The starting design was a nanobody modelled against a transmembrane protein from Alphaproteobacteria, possibly just one domain of it.

Target: MAAASSGQTTAQAVHAFWFEEATPEQWFVRDRAFDRAISERFGAAHQAACEARLDDWQATARGALALILLLDQFSRNIYRDDARAFAQDVLALEAAKQALARSFDQHRPDREKAFFYMPFMHSENLTVQEQSVALFKANQPASDNLRYAIEHHEIIAQFGRFPHRNQVLGRPSTPEEIAFLDAGGFNP

Starting nanobody: EVQLLESGGGLVQPGGSLRLSCAASGRLSRFGTLAWFRQAPGKERELVSEIPGGGSINYADSVKGRFTISRDNSKNTLYLQMNSLKPEDTAVYYCNAVRNYFSDSYDYWGQGTLVTVSS

Numbering runs sequentially along each chain, with no antibody scheme. All structures and binding outcomes here were computed, not measured.

CDR3 made most of the contacts. Its Tyr101 and Phe102 lay against an aromatic patch around target Phe28 and Met118, Ser103 hydrogen-bonded to target Gln73, Asn77 and Arg80, and Asp104 paired with target Arg76. Binder Tyr106 and Tyr108 met the target's C-terminal tail, while CDR1 and CDR2 touched target Arg30 and Arg32.

Let's talk about Val98Ala/Tyr101Asn, in CDR3. It was predicted to help binding. Ala98 mostly gave up valine's contact with target Arg30, and Asn101 lost tyrosine's aromatic packing and hydrogen bond to target Asn145. The pose shifted, bringing the binder's N-terminus against target Asp182. The local losses don't explain the gain, but both edits were kept.

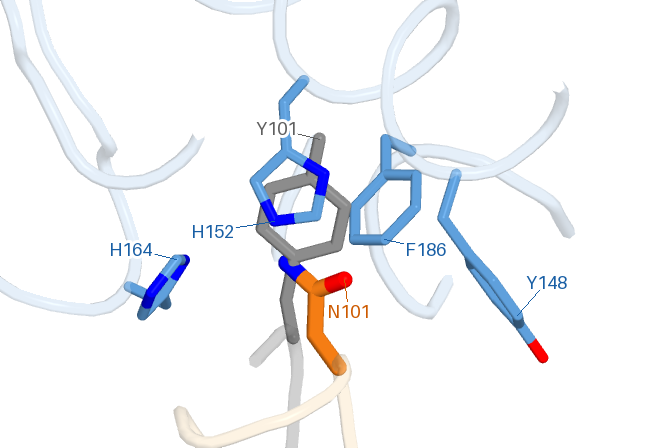
Tyr101Asn near target Tyr148, His152, His164 and Phe186, with the old side chain gray, the new one orange and the target blue. Here and below, any dashes link polar atoms that lie close in one sampled model; the text goes by what most predictions agree on, which may be fewer bonds.

Gly32Leu/Tyr108Gln, compared with the best design so far, was predicted to reduce affinity sharply. CDR1's Gly32 had grazed target Val29, and CDR3's Tyr108 had hydrogen-bonded to the backbone of target Leu181. No reliable pose emerged, so crowding by leucine and loss of the ring are only guesses.

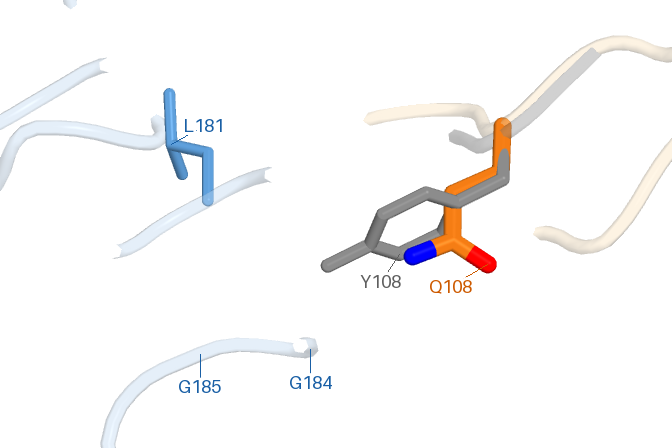
Tyr108Gln with target Leu181, Gly184 and Gly185.

With Phe102Leu/Tyr108Arg, the nanobody likely ranked far below the best design so far, and the model couldn't place it with confidence. Phe102 had nestled among target Phe28, Met118, Met121 and Tyr148, which leucine may fill less well, but Tyr108 was replaced too.

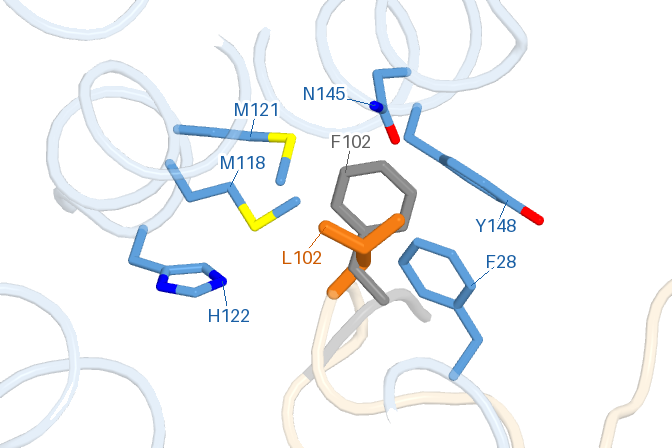
Phe102Leu among target Phe28, Met118, Met121 and Tyr148.

Checked in silico, Gly53Asn/Phe102Tyr looked like an upgrade. Tyr102 kept phenylalanine's packing, reached target His152 and hydrogen-bonded to target Asn145, while CDR2's Asn53 only brushed the target. A hydroxyl on a ring that already fit is a plausible reason, though it wasn't isolated. Both edits were carried forward.

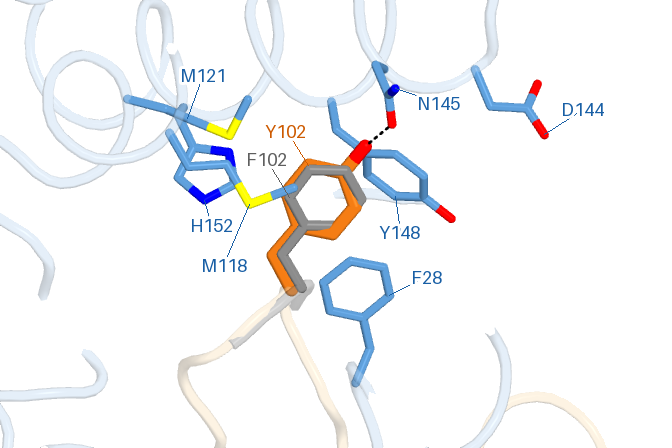
Phe102Tyr with target Phe28, Asn145, Tyr148 and His152.

Once Asn58Thr/Asn96Arg was introduced, the nanobody was expected to bind far more loosely. CDR2's Asn58 had hydrogen-bonded to target Asp31, and CDR3's Asn96 to target Arg30. An arginine facing another arginine could be repulsive, but there was no trustworthy pose to check.

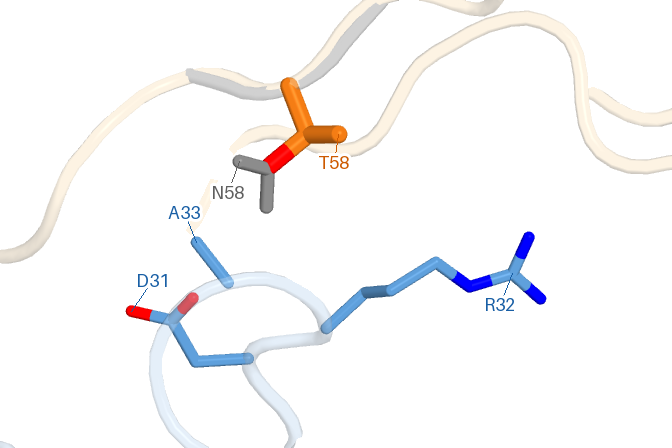
Asn58Thr beside target Asp31, Arg32 and Ala33.

Next came Ala35Gly/Ser103Gly, which hurt predicted binding. CDR1 lost a faint contact with target Arg30, and Gly103, having no hydroxyl, lost serine's hydrogen bond to target Gln73. Two added glycines may also have loosened the binder's backbone.

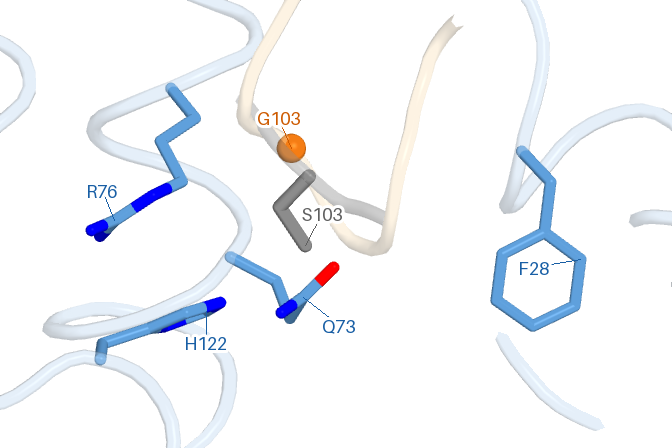
Ser103Gly near target Gln73 and Arg76.

Ser103Glu/Asp107Tyr was predicted to weaken affinity greatly relative to the best design so far. Glu103 traded the bond to target Gln73 for salt bridges with target Arg76 and Arg165. Tyr107 replaced a salt bridge to target Arg30 with packing and hydrogen-bonded to target Asp81. Attractive new contacts evidently didn't guarantee a better interface.

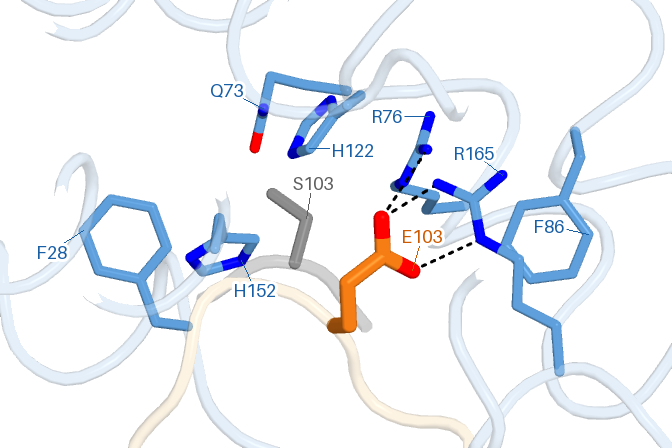
Ser103Glu with target Gln73, Arg76, His122 and Arg165.

With Ser56Tyr/Asp107Glu, the nanobody likely fell well below the best design so far. CDR2's Tyr56 lost serine's light touch on target Asp31. Glu107, like aspartate, paired with target Arg30 and sat near the like-charged target Asp81. These small changes don't account for so large a drop.

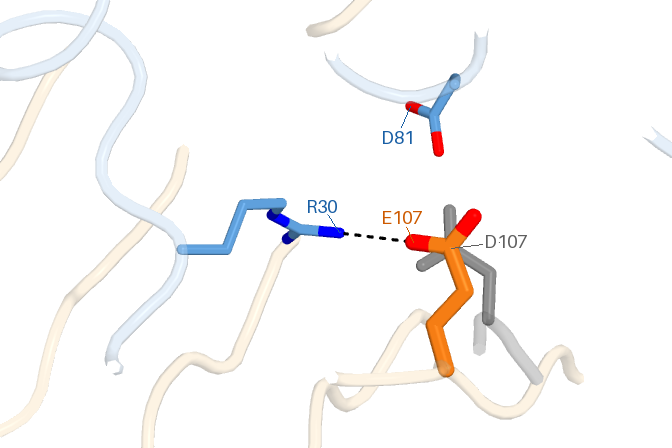
Asp107Glu with target Arg30 and Asp81.

Asn101Glu, checked computationally, looked like a downgrade. Asparagine had only skimmed target His152, Ile155 and His164. Glutamate packed against target Phe186 but brought its negative charge close to target Glu151, which probably cost more than the packing returned.

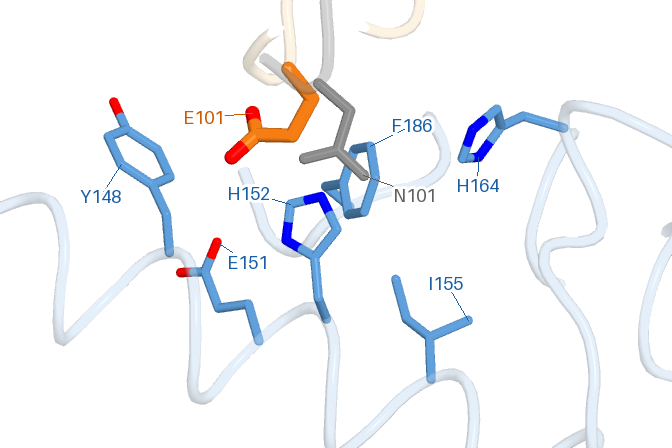
Asn101Glu near target Glu151, His152 and Phe186.

With Asn101Tyr in place, the nanobody was modelled to bind more tightly, and the edit was kept. The restored tyrosine packed against target Tyr148 and hydrogen-bonded to target Asn145, apparently filling a site that asparagine hardly used. Framework Arg45 also gained a salt bridge to target Asp81, while the N-terminus left target Asp182. So the earlier gain may have come despite Tyr101Asn, although the surrounding design had since changed.

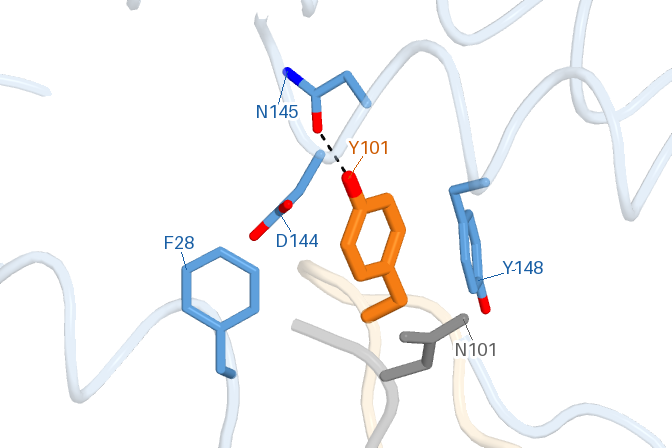
Asn101Tyr with target Phe28, Asn145 and Tyr148.

Now take Arg99Leu, in CDR3. It was predicted to hurt binding. Arginine had hydrogen-bonded to the backbone of target Phe186, whereas leucine could only pack against that residue and target Pro188. Binder Tyr108 also lost its bond to the tail, suggesting that this stretch needs hydrogen-bond donors.

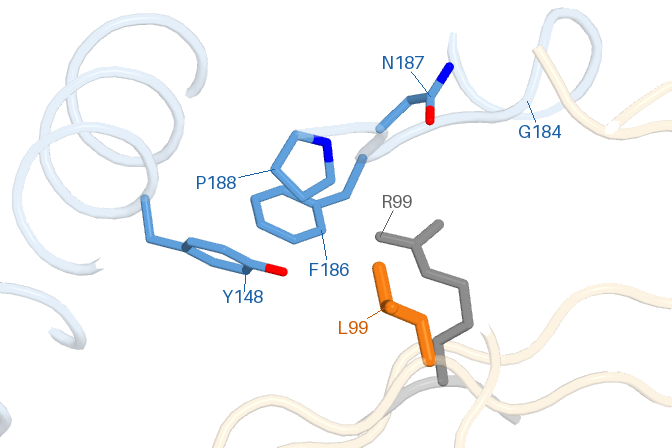
Arg99Leu beside target Phe186, Asn187 and Pro188.

Arg30Lys/Asp104Asn, set against the best design so far, was expected to lower affinity. In CDR1, Lys30 lost arginine's hydrogen bond to target Asn187. Neutral Asn104 gave up the salt bridge and packing with target Arg76, a plausible cost, though the pair doesn't separate the two effects.

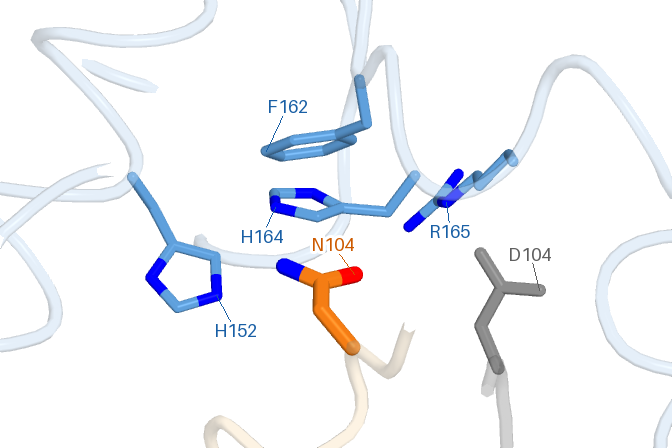
Asp104Asn near target His152, His164 and Arg165.

With Tyr101Ser/Tyr108Ser, the nanobody likely ranked far lower, and its placement became uncertain. Tyr101 had engaged target Asn145 and Tyr148, and Tyr108 had packed and hydrogen-bonded at target Gly184. Serine keeps a hydroxyl but presumably lacks the reach and surface for either job.

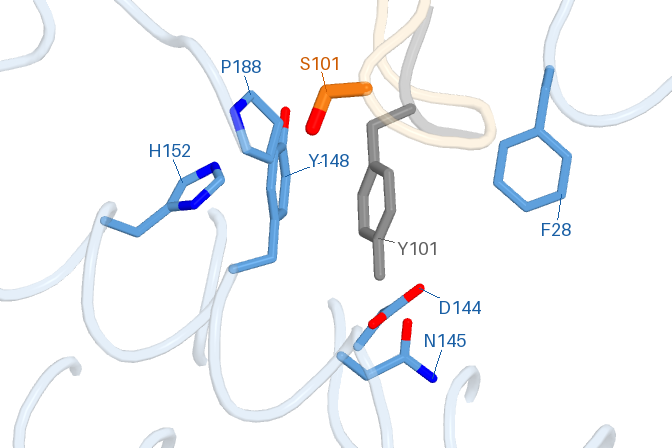
Tyr101Ser with target Phe28, Asn145 and Tyr148.

Arg30Ser, in the binder's CDR1, came out of the calculation as an upgrade and was kept. Serine lost the hydrogen bond to target Asn187 and made no lasting contact of its own, so the contacts don't explain the gain. It does show that this bond was dispensable, pointing to Asp104Asn as the likelier problem in the lysine variant.

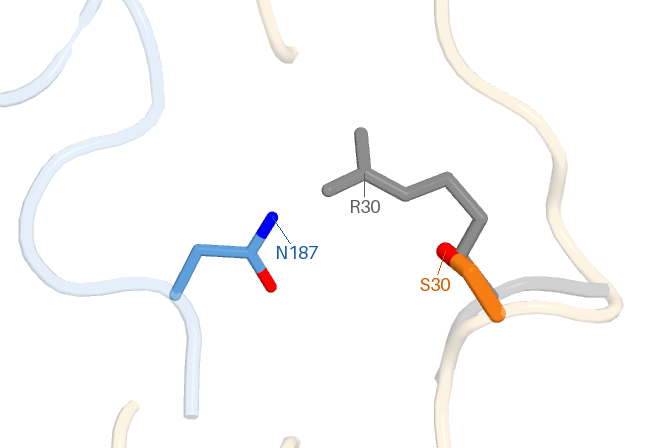
Binder Arg30Ser near target Asn187.

Once Gly55Leu/Ser103Gly was made, the nanobody was predicted to bind about as before, and neither edit was kept. CDR2's Leu55 packed against target Gln26 and Asp31, where glycine had hardly made contact. Gly103 lost serine's hydrogen bonds to target Gln73, Asn77 and Arg80. A gain and a loss may have cancelled, helped by extra packing from binder Tyr101.

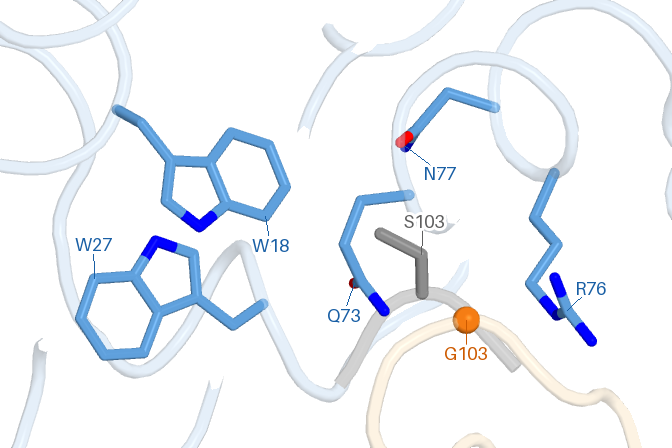
Ser103Gly among target Trp27, Gln73, Arg76 and Asn77.

Then there was Ala35Gly/Ser103Leu, which badly hurt predicted binding. Gly35 still grazed target Arg30. Leu103 exchanged serine's hydrogen bonds for packing against target Phe28, Gln73, Met118 and His122. A bulky, nonpolar group probably suits this polar spot poorly, though Ala35Gly appeared in both weakened variants that carried it and may share the blame.

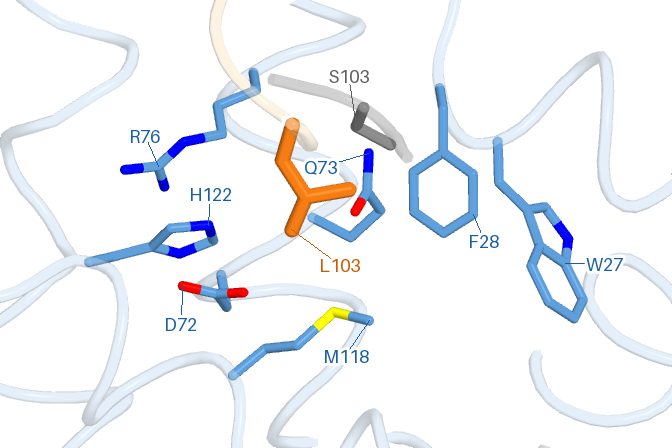
Ser103Leu among target Phe28, Gln73, Met118 and His122.

Tyr102Phe/Tyr106Val, compared with the best design so far, was predicted to cut affinity steeply. The pose shifted, and Phe102 moved from target Trp27 and Phe115 toward target Met121 and Tyr148. Val106 kept only the contact with target His164, losing the hydrogen bond to target His152 and packing on target Phe186 and Pro188. Since phenylalanine had served at 102 before, I suspect the valine mattered more.

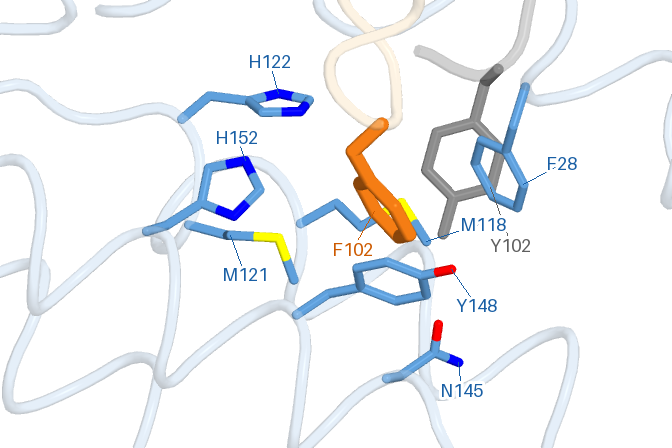
Tyr102Phe with target Phe28, Met118, Met121 and Tyr148.

The best design overall carried Arg30Ser/Gly53Asn/Val98Ala/Phe102Tyr, with Tyr101 restored. It was predicted to bind far better than the start, with a confidently modelled interface.

Final nanobody: EVQLLESGGGLVQPGGSLRLSCAASGRLSSFGTLAWFRQAPGKERELVSEIPNGGSINYADSVKGRFTISRDNSKNTLYLQMNSLKPEDTAVYYCNAARNYYSDSYDYWGQGTLVTVSS

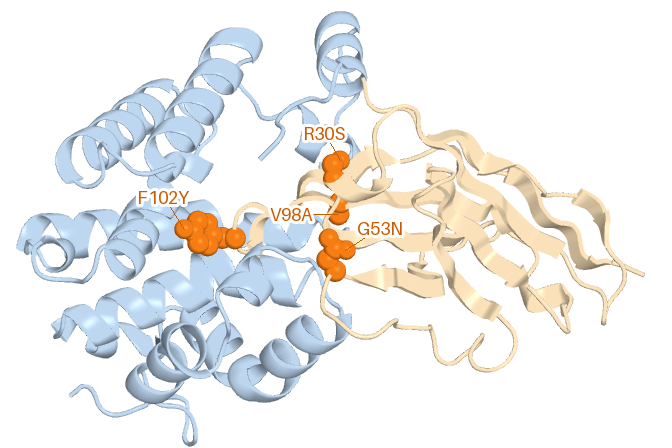
The final complex, with the target pale blue, the binder pale orange and the side chains that differ from the start as orange spheres.

For this target, the predictions favor an aromatic CDR3 supported by well-placed polar groups. They favor tyrosine at binder 101, against target Asn145 and Tyr148, and an aromatic ring at 102, probably tyrosine, against target Trp27, Phe28, Phe115 and Met118. Next door, they favor a small serine at 103 for target Gln73, Asn77 and Arg80, and aspartate at 104 for target Arg76. The target's tail appears to want binder Arg99, Tyr106 and Tyr108, while target Arg30 is met by binder Glu50, Asn96, Asn100 and Asp107. Binder position 30 did better as serine, with no steady contact.

The predictions disfavor an acid at 101 and leucine at 99. Variants with larger side chains at 103, or replacements at 106, 107 or 108, also fared poorly, but those edits always came in pairs, so that advice is less certain.